The target, a BrnA antitoxin family protein from Paracoccus cavernae: MKIAWDEPKRRANIGKHGFDFSDLTVEFFLSATIIRAHSERLAAIGTLKKGTVVTIYMELGTEALSVISLRSASKRRDKSMKEFDPKHATEHGYTREDWEAVDSRELTDAELSTARPFVAAFPEAAEKTRKSLGRPKAANPKVAVSLRLDPDVVEAFKRGGDGWQTRMNEALRKAAHLSTSSMSATRS

The starting design, an 87-residue minibinder: QSPLQALQQSINAAIYGIESGEIPVSNPEELLAKLEKLLAEFLKDILNMGDDDDAEEQEQRIYDKYQAKFDEILAEILKGMAEYAAQ

The site combined nonpolar surface with scattered charges. In the binder's first helix, Gln8 and Asn12 hydrogen-bonded to target Thr33, while Ile15 and Tyr16 rested against target Pro117 and Val119. In the second, Leu39, Leu43 and Leu47 covered target Thr33, Ile45, Ala73 and Ala115. Salt bridges joined binder Glu19 and Glu36 to target Arg116, binder Lys44 to target Asp109, and binder Glu59, in the third helix, to target Arg77.

All structures and binding effects described here were computed, not measured. Each trial altered the best design so far, called the template.

## Trial 1: I23T and I46N

Binder Ile23, in a loop, grazed target Val145, and Ile46, in helix 2, grazed target Thr52, Ala73 and Ser74. Making both polar was predicted to be damaging. The variant could not be placed reliably on the target, so lost hydrophobic packing was only a possible explanation.

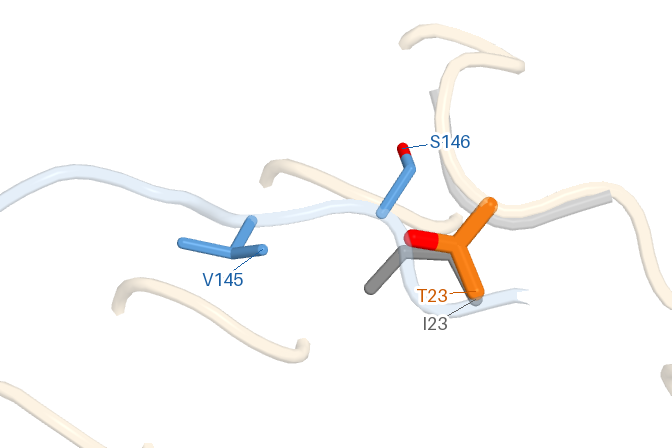
I23T near target Val145 and Ser146, with the variant laid onto the template's pose (old side chain gray, new orange, target residues blue). Throughout, dashed lines are the polar contacts of just the one model drawn; the text follows the consensus of the predictions, so the two can differ.

## Trial 2: D51T and A75V

Binder loop residue Asp51 lay against target Arg76, whereas Ala75, in helix 3, had no lasting contact. The substitutions were predicted to be tolerated, without gain, and the template stayed. In a shifted pose, Thr51 only brushed Arg76 and Val75 found no partner, suggesting that the aspartate's contact was dispensable.

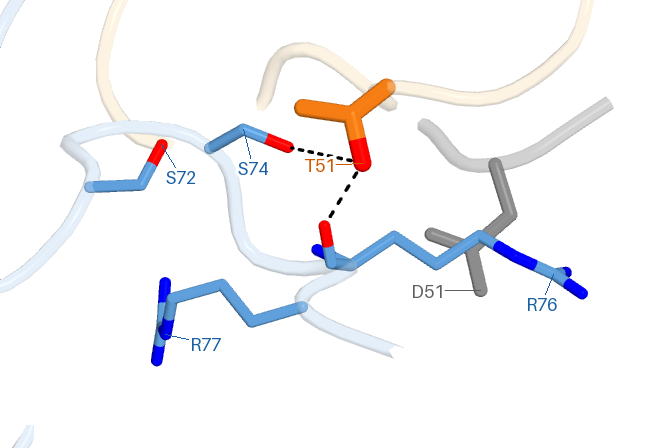
D51T near target Arg76 and Arg77, with the old binder laid onto the new pose.

## Trial 3: G50E and M81W

The binder's loop skimmed target Arg76 at Gly50, and Met81 of helix 3 had no regular partner. This pair was tolerated in the prediction but not retained. The pose shifted, Glu50 made no steady contact, and Trp81 met target Leu172, while binder Glu59 lost its bridge to target Arg77. Gain and loss may have cancelled.

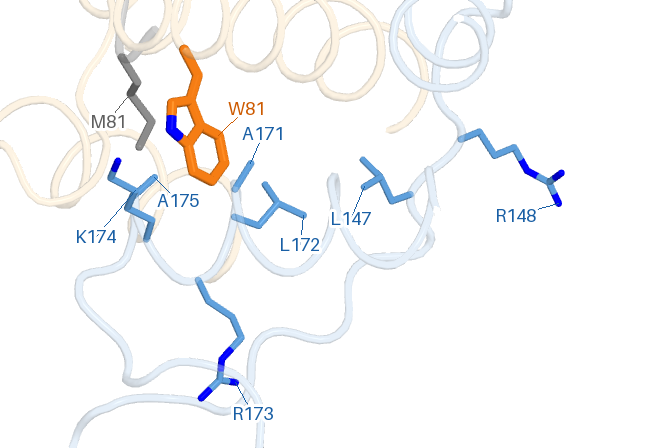
M81W with target Leu147, Arg148 and Leu172.

## Trial 4: L47F and L78A

Binder Leu47, in helix 2, rested on target Ala73, and Leu78, in helix 3, just reached target Leu149. The predicted effect was neutral, leaving the template unchanged. In the altered pose, Phe47 touched target Ile45, Val54, Ala73, Leu107 and Leu112, while Ala78 lost contact. There was evidently room for a ring, although the wider packing brought this pair no net benefit.

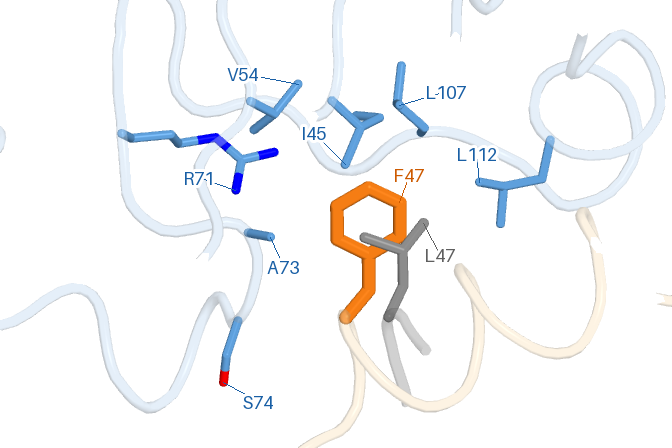
L47F among target Ile45, Val54, Ala73, Leu107 and Leu112.

## Trial 5: A55E and M81E

In binder helix 3, Ala55 lightly touched target Arg76 and Arg77, and Met81 had no steady contact. Two glutamates were predicted to be advantageous, and both entered the template. The pose moved, and Glu55 lay along Arg77 and formed a salt bridge with it, while Glu81 remained unpaired. Charge complementarity was the likeliest reason, though neither substitution was tested alone.

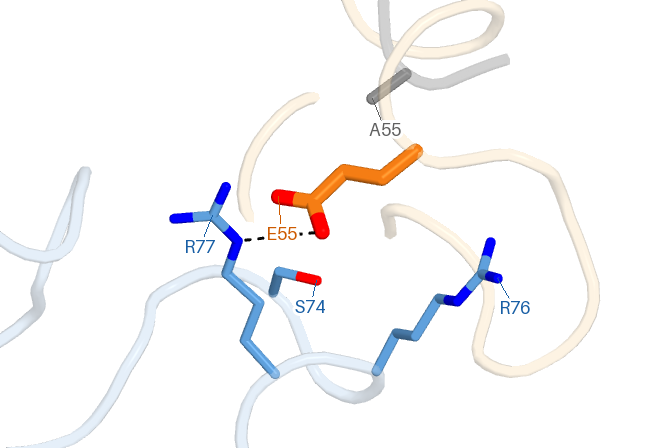
A55E beside target Ser74, Arg76 and Arg77.

## Trial 6: N12T and L39A

Two binder helices converged on target Thr33: Asn12 hydrogen-bonded to it and touched target Pro117, while Leu39 covered it and target Ala115. Shortening both side chains was predicted to be severely damaging. No dependable pose emerged. Removing a hydrogen bond together with the adjacent packing probably undermined this patch, but the two effects could not be separated.

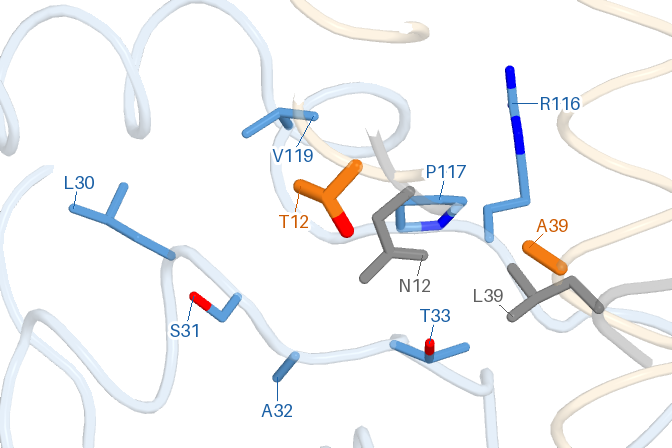
N12T and L39A around target Thr33 and Pro117.

## Trial 7: I15A and E36R

Binder Ile15, in helix 1, sat against target Pro117, while Glu36, in helix 2, now only grazed target Ala115 and Arg116. The prediction marked these substitutions as highly damaging and gave no trustworthy placement. Alanine may have left the proline ring uncovered, the new arginine may have repelled Arg116, or both.

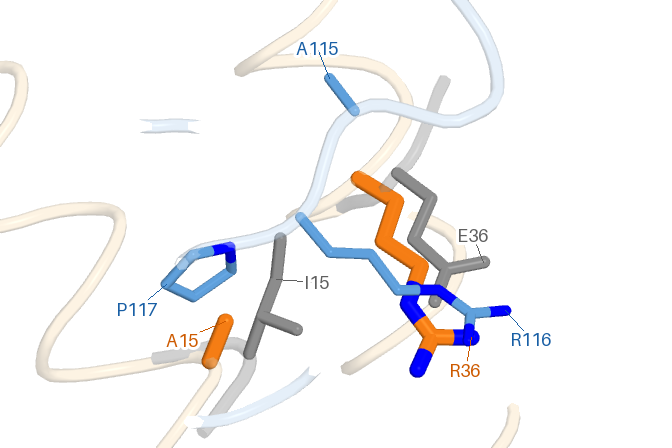
I15A and E36R near target Ala115, Arg116 and Pro117.

## Trial 8: E55D and A68E

On binder helix 3, Glu55 was paired with target Arg77, and Ala68 had no stable contact. The changes were predicted to be tolerated and were not carried forward. Asp55 bridged to both target Arg76 and Arg77, while Glu68 engaged nothing. Negative charge at position 55 appeared to matter more than side-chain length.

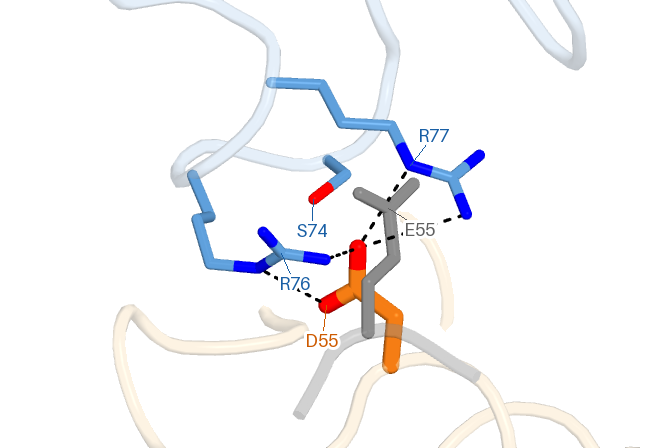
E55D beside target Arg76 and Arg77.

## Trial 9: I46T and Q67E

Binder Ile46, in helix 2, made glancing contact with target Thr52 and Ala73, as did Gln67, in helix 3, with target Ser146. The computed effect was damaging. Neither new residue held a contact, and binder Gln8 lost its hydrogen bond to the target Ile45 backbone, although binder Gln5 gained one to target Thr47. Together with trial 1, this hinted at a nonpolar preference at position 46, though each trial included a second change.

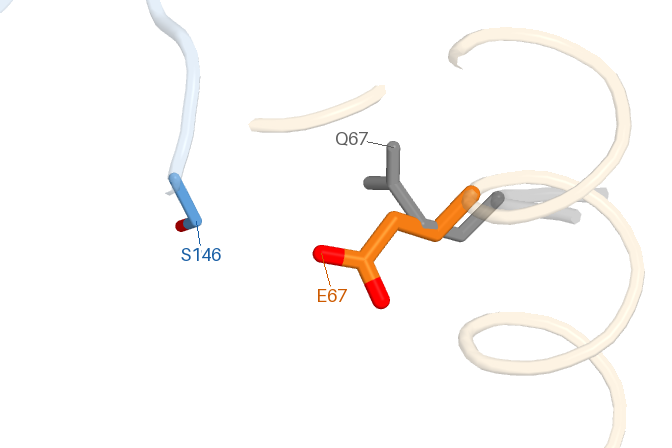
Q67E near target Ser146.

## Trial 10: E36P and A40P

In binder helix 2, Glu36 brushed target Ala115 and Arg116, and Ala40 brushed target Leu112 and Ser113. The two prolines were predicted to be advantageous and joined the template. Pro36 made no steady contact, but Pro40 settled against Leu112 and Ser113. Elsewhere, binder Ser10 gained a hydrogen bond to the target Ala144 backbone, and binder Tyr16 reached target Ala120. Proline usually disrupts helices, but here its ring, or a local adjustment of the backbone, may have improved the fit.

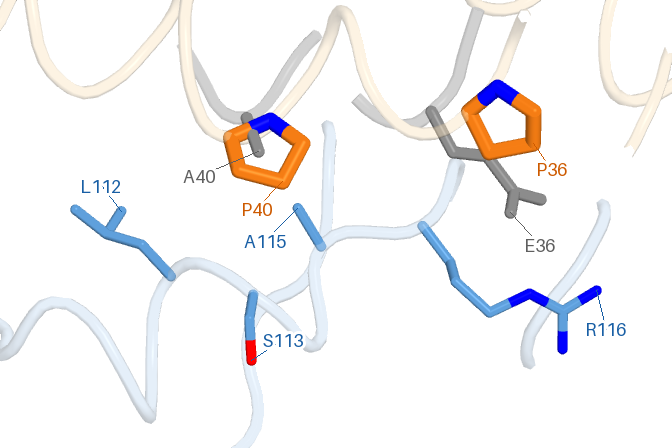
E36P and A40P with target Leu112, Ser113, Ala115 and Arg116.

## Trial 11: E19P and L47F

Binder Glu19, in helix 1, formed a salt bridge with target Arg116, and Leu47 touched target Ala73 and Leu112. Replacing them was predicted to be strongly damaging. Phe47 made the same contacts as in trial 4, but Pro19 had none, and the shifted pose separated binder Ile15 from target Pro117. Since phenylalanine had been tolerated earlier, suspicion fell on the proline, which removed a charge pair and may have distorted the helix.

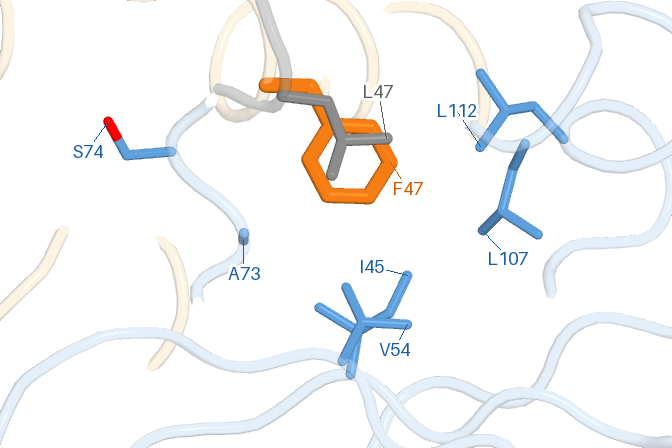
L47F with target Ile45, Val54, Ala73, Leu107 and Leu112.

## Trial 12: L39M and Y63T

Binder Leu39 lay among target Thr33, Ala115, Arg116 and Pro117, while Tyr63, in helix 3, skimmed target Ser146. Modelling indicated that the pair was tolerated, and the template stood. Met39 kept the contacts with Thr33 and Ala115, and Thr63 had none. Another large nonpolar side chain could apparently serve in place of leucine.

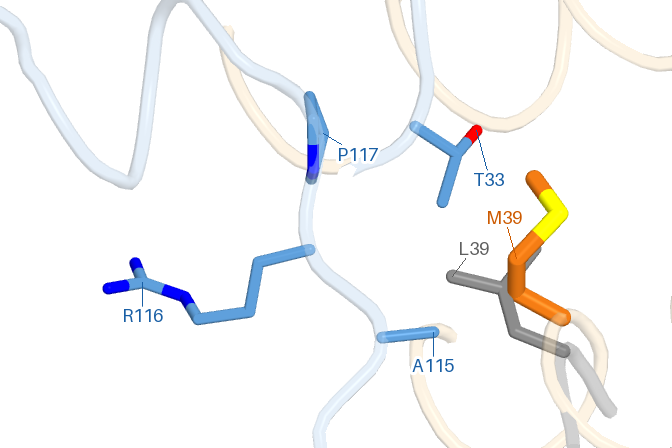
L39M among target Thr33, Ala115, Arg116 and Pro117.

## Trial 13: S10G and L47R

Binder Ser10, in helix 1, hydrogen-bonded to the target Ala144 backbone, and Leu47 still met target Ala73 and Leu112. The substitutions were predicted to be advantageous, and both were adopted.

In a shifted pose, Arg47 stayed against Leu112, formed salt bridges with target Glu106 and Asp109, and hydrogen-bonded to the target Leu107 backbone. Its main chain also bonded to that of target Lys75. Gly10 merely grazed Ala144, and binder Lys44 and Glu55 lost their salt bridges. Arginine probably outweighed these losses by combining a nonpolar stem with a charged tip that reached the acidic patch, although glycine may have contributed.

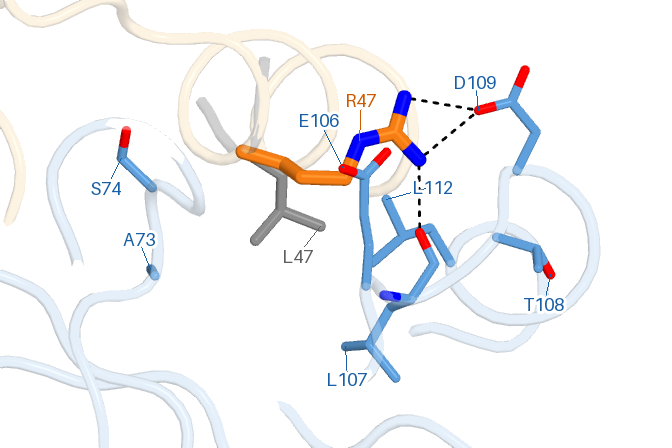
L47R among target Glu106, Leu107, Asp109 and Leu112.

## Trial 14: Q9Y and R47Y

Binder Gln9, in helix 1, lightly touched target Ser31, while Arg47 bridged target Glu106 and Asp109. Tyrosine at both positions was predicted to be severely damaging. The pose changed, with Tyr9 only brushing target Ser31 and Pro141. Tyr47 retained packing and a hydrogen bond to the target Leu107 backbone, but neither salt bridge. This supported a role for positive charge, without excluding harm from Tyr9.

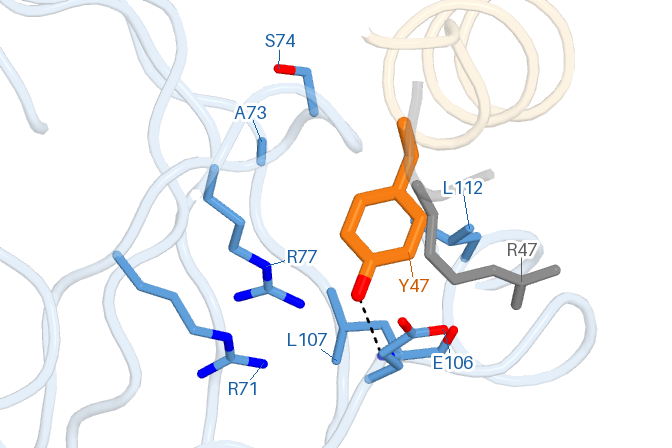
R47Y among target Ala73, Glu106, Leu107 and Leu112.

## Trial 15: E22D and E59R

Binder loop residue Glu22 grazed target Lys137 and Pro141, and Glu59, in helix 3, paired with target Arg77. The predicted outcome was highly damaging. In the displaced pose, Asp22 just reached target Lys174, and Arg59 stood close to Arg77. Turning attraction into repulsion was the probable cause, even though binder Glu55 regained its bridge to that arginine.

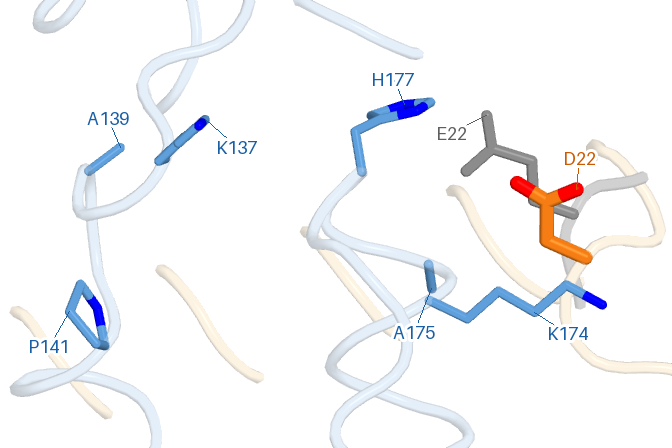
E22D near target Lys137, Pro141 and Lys174.

## The resulting design

The best design came from trial 13. It carried S10G, E36P, A40P, L47R, A55E and M81E, which together were predicted to be strongly advantageous over the start, with a confidently modelled interface.

Its sequence: QSPLQALQQGINAAIYGIESGEIPVSNPEELLAKLPKLLPEFLKDIRNMGDDDDEEEQEQRIYDKYQAKFDEILAEILKGEAEYAAQ

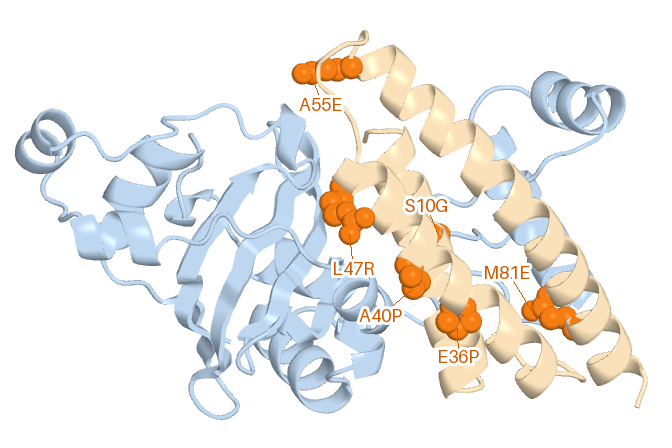
The whole final complex, with the target pale blue, the binder pale orange and side chains that differ from the start as orange spheres.

The predictions favored a binder that covered the target's Thr33 and Pro117 patch, with hydrogen-bonding amides at binder positions 8 and 12 and sizeable nonpolar side chains at 15, 39 and 43. They also favored isoleucine at 46 and the proline pair at 36 and 40, of which only the latter packed on the target. Around this core, the preferred charges complemented the target's: glutamate at 19 for Arg116, acids at 55 and 59 near Arg77, and arginine at 47 for Glu106 and Asp109.

Because substitutions came in pairs, these assignments remained inferences. The changes to avoid, on the predicted evidence, were shrinking binder residues 12, 15 and 39, making 46 polar, placing proline at 19, trading the arginine at 47 for an aromatic ring, and setting positive charge beside the target's arginines.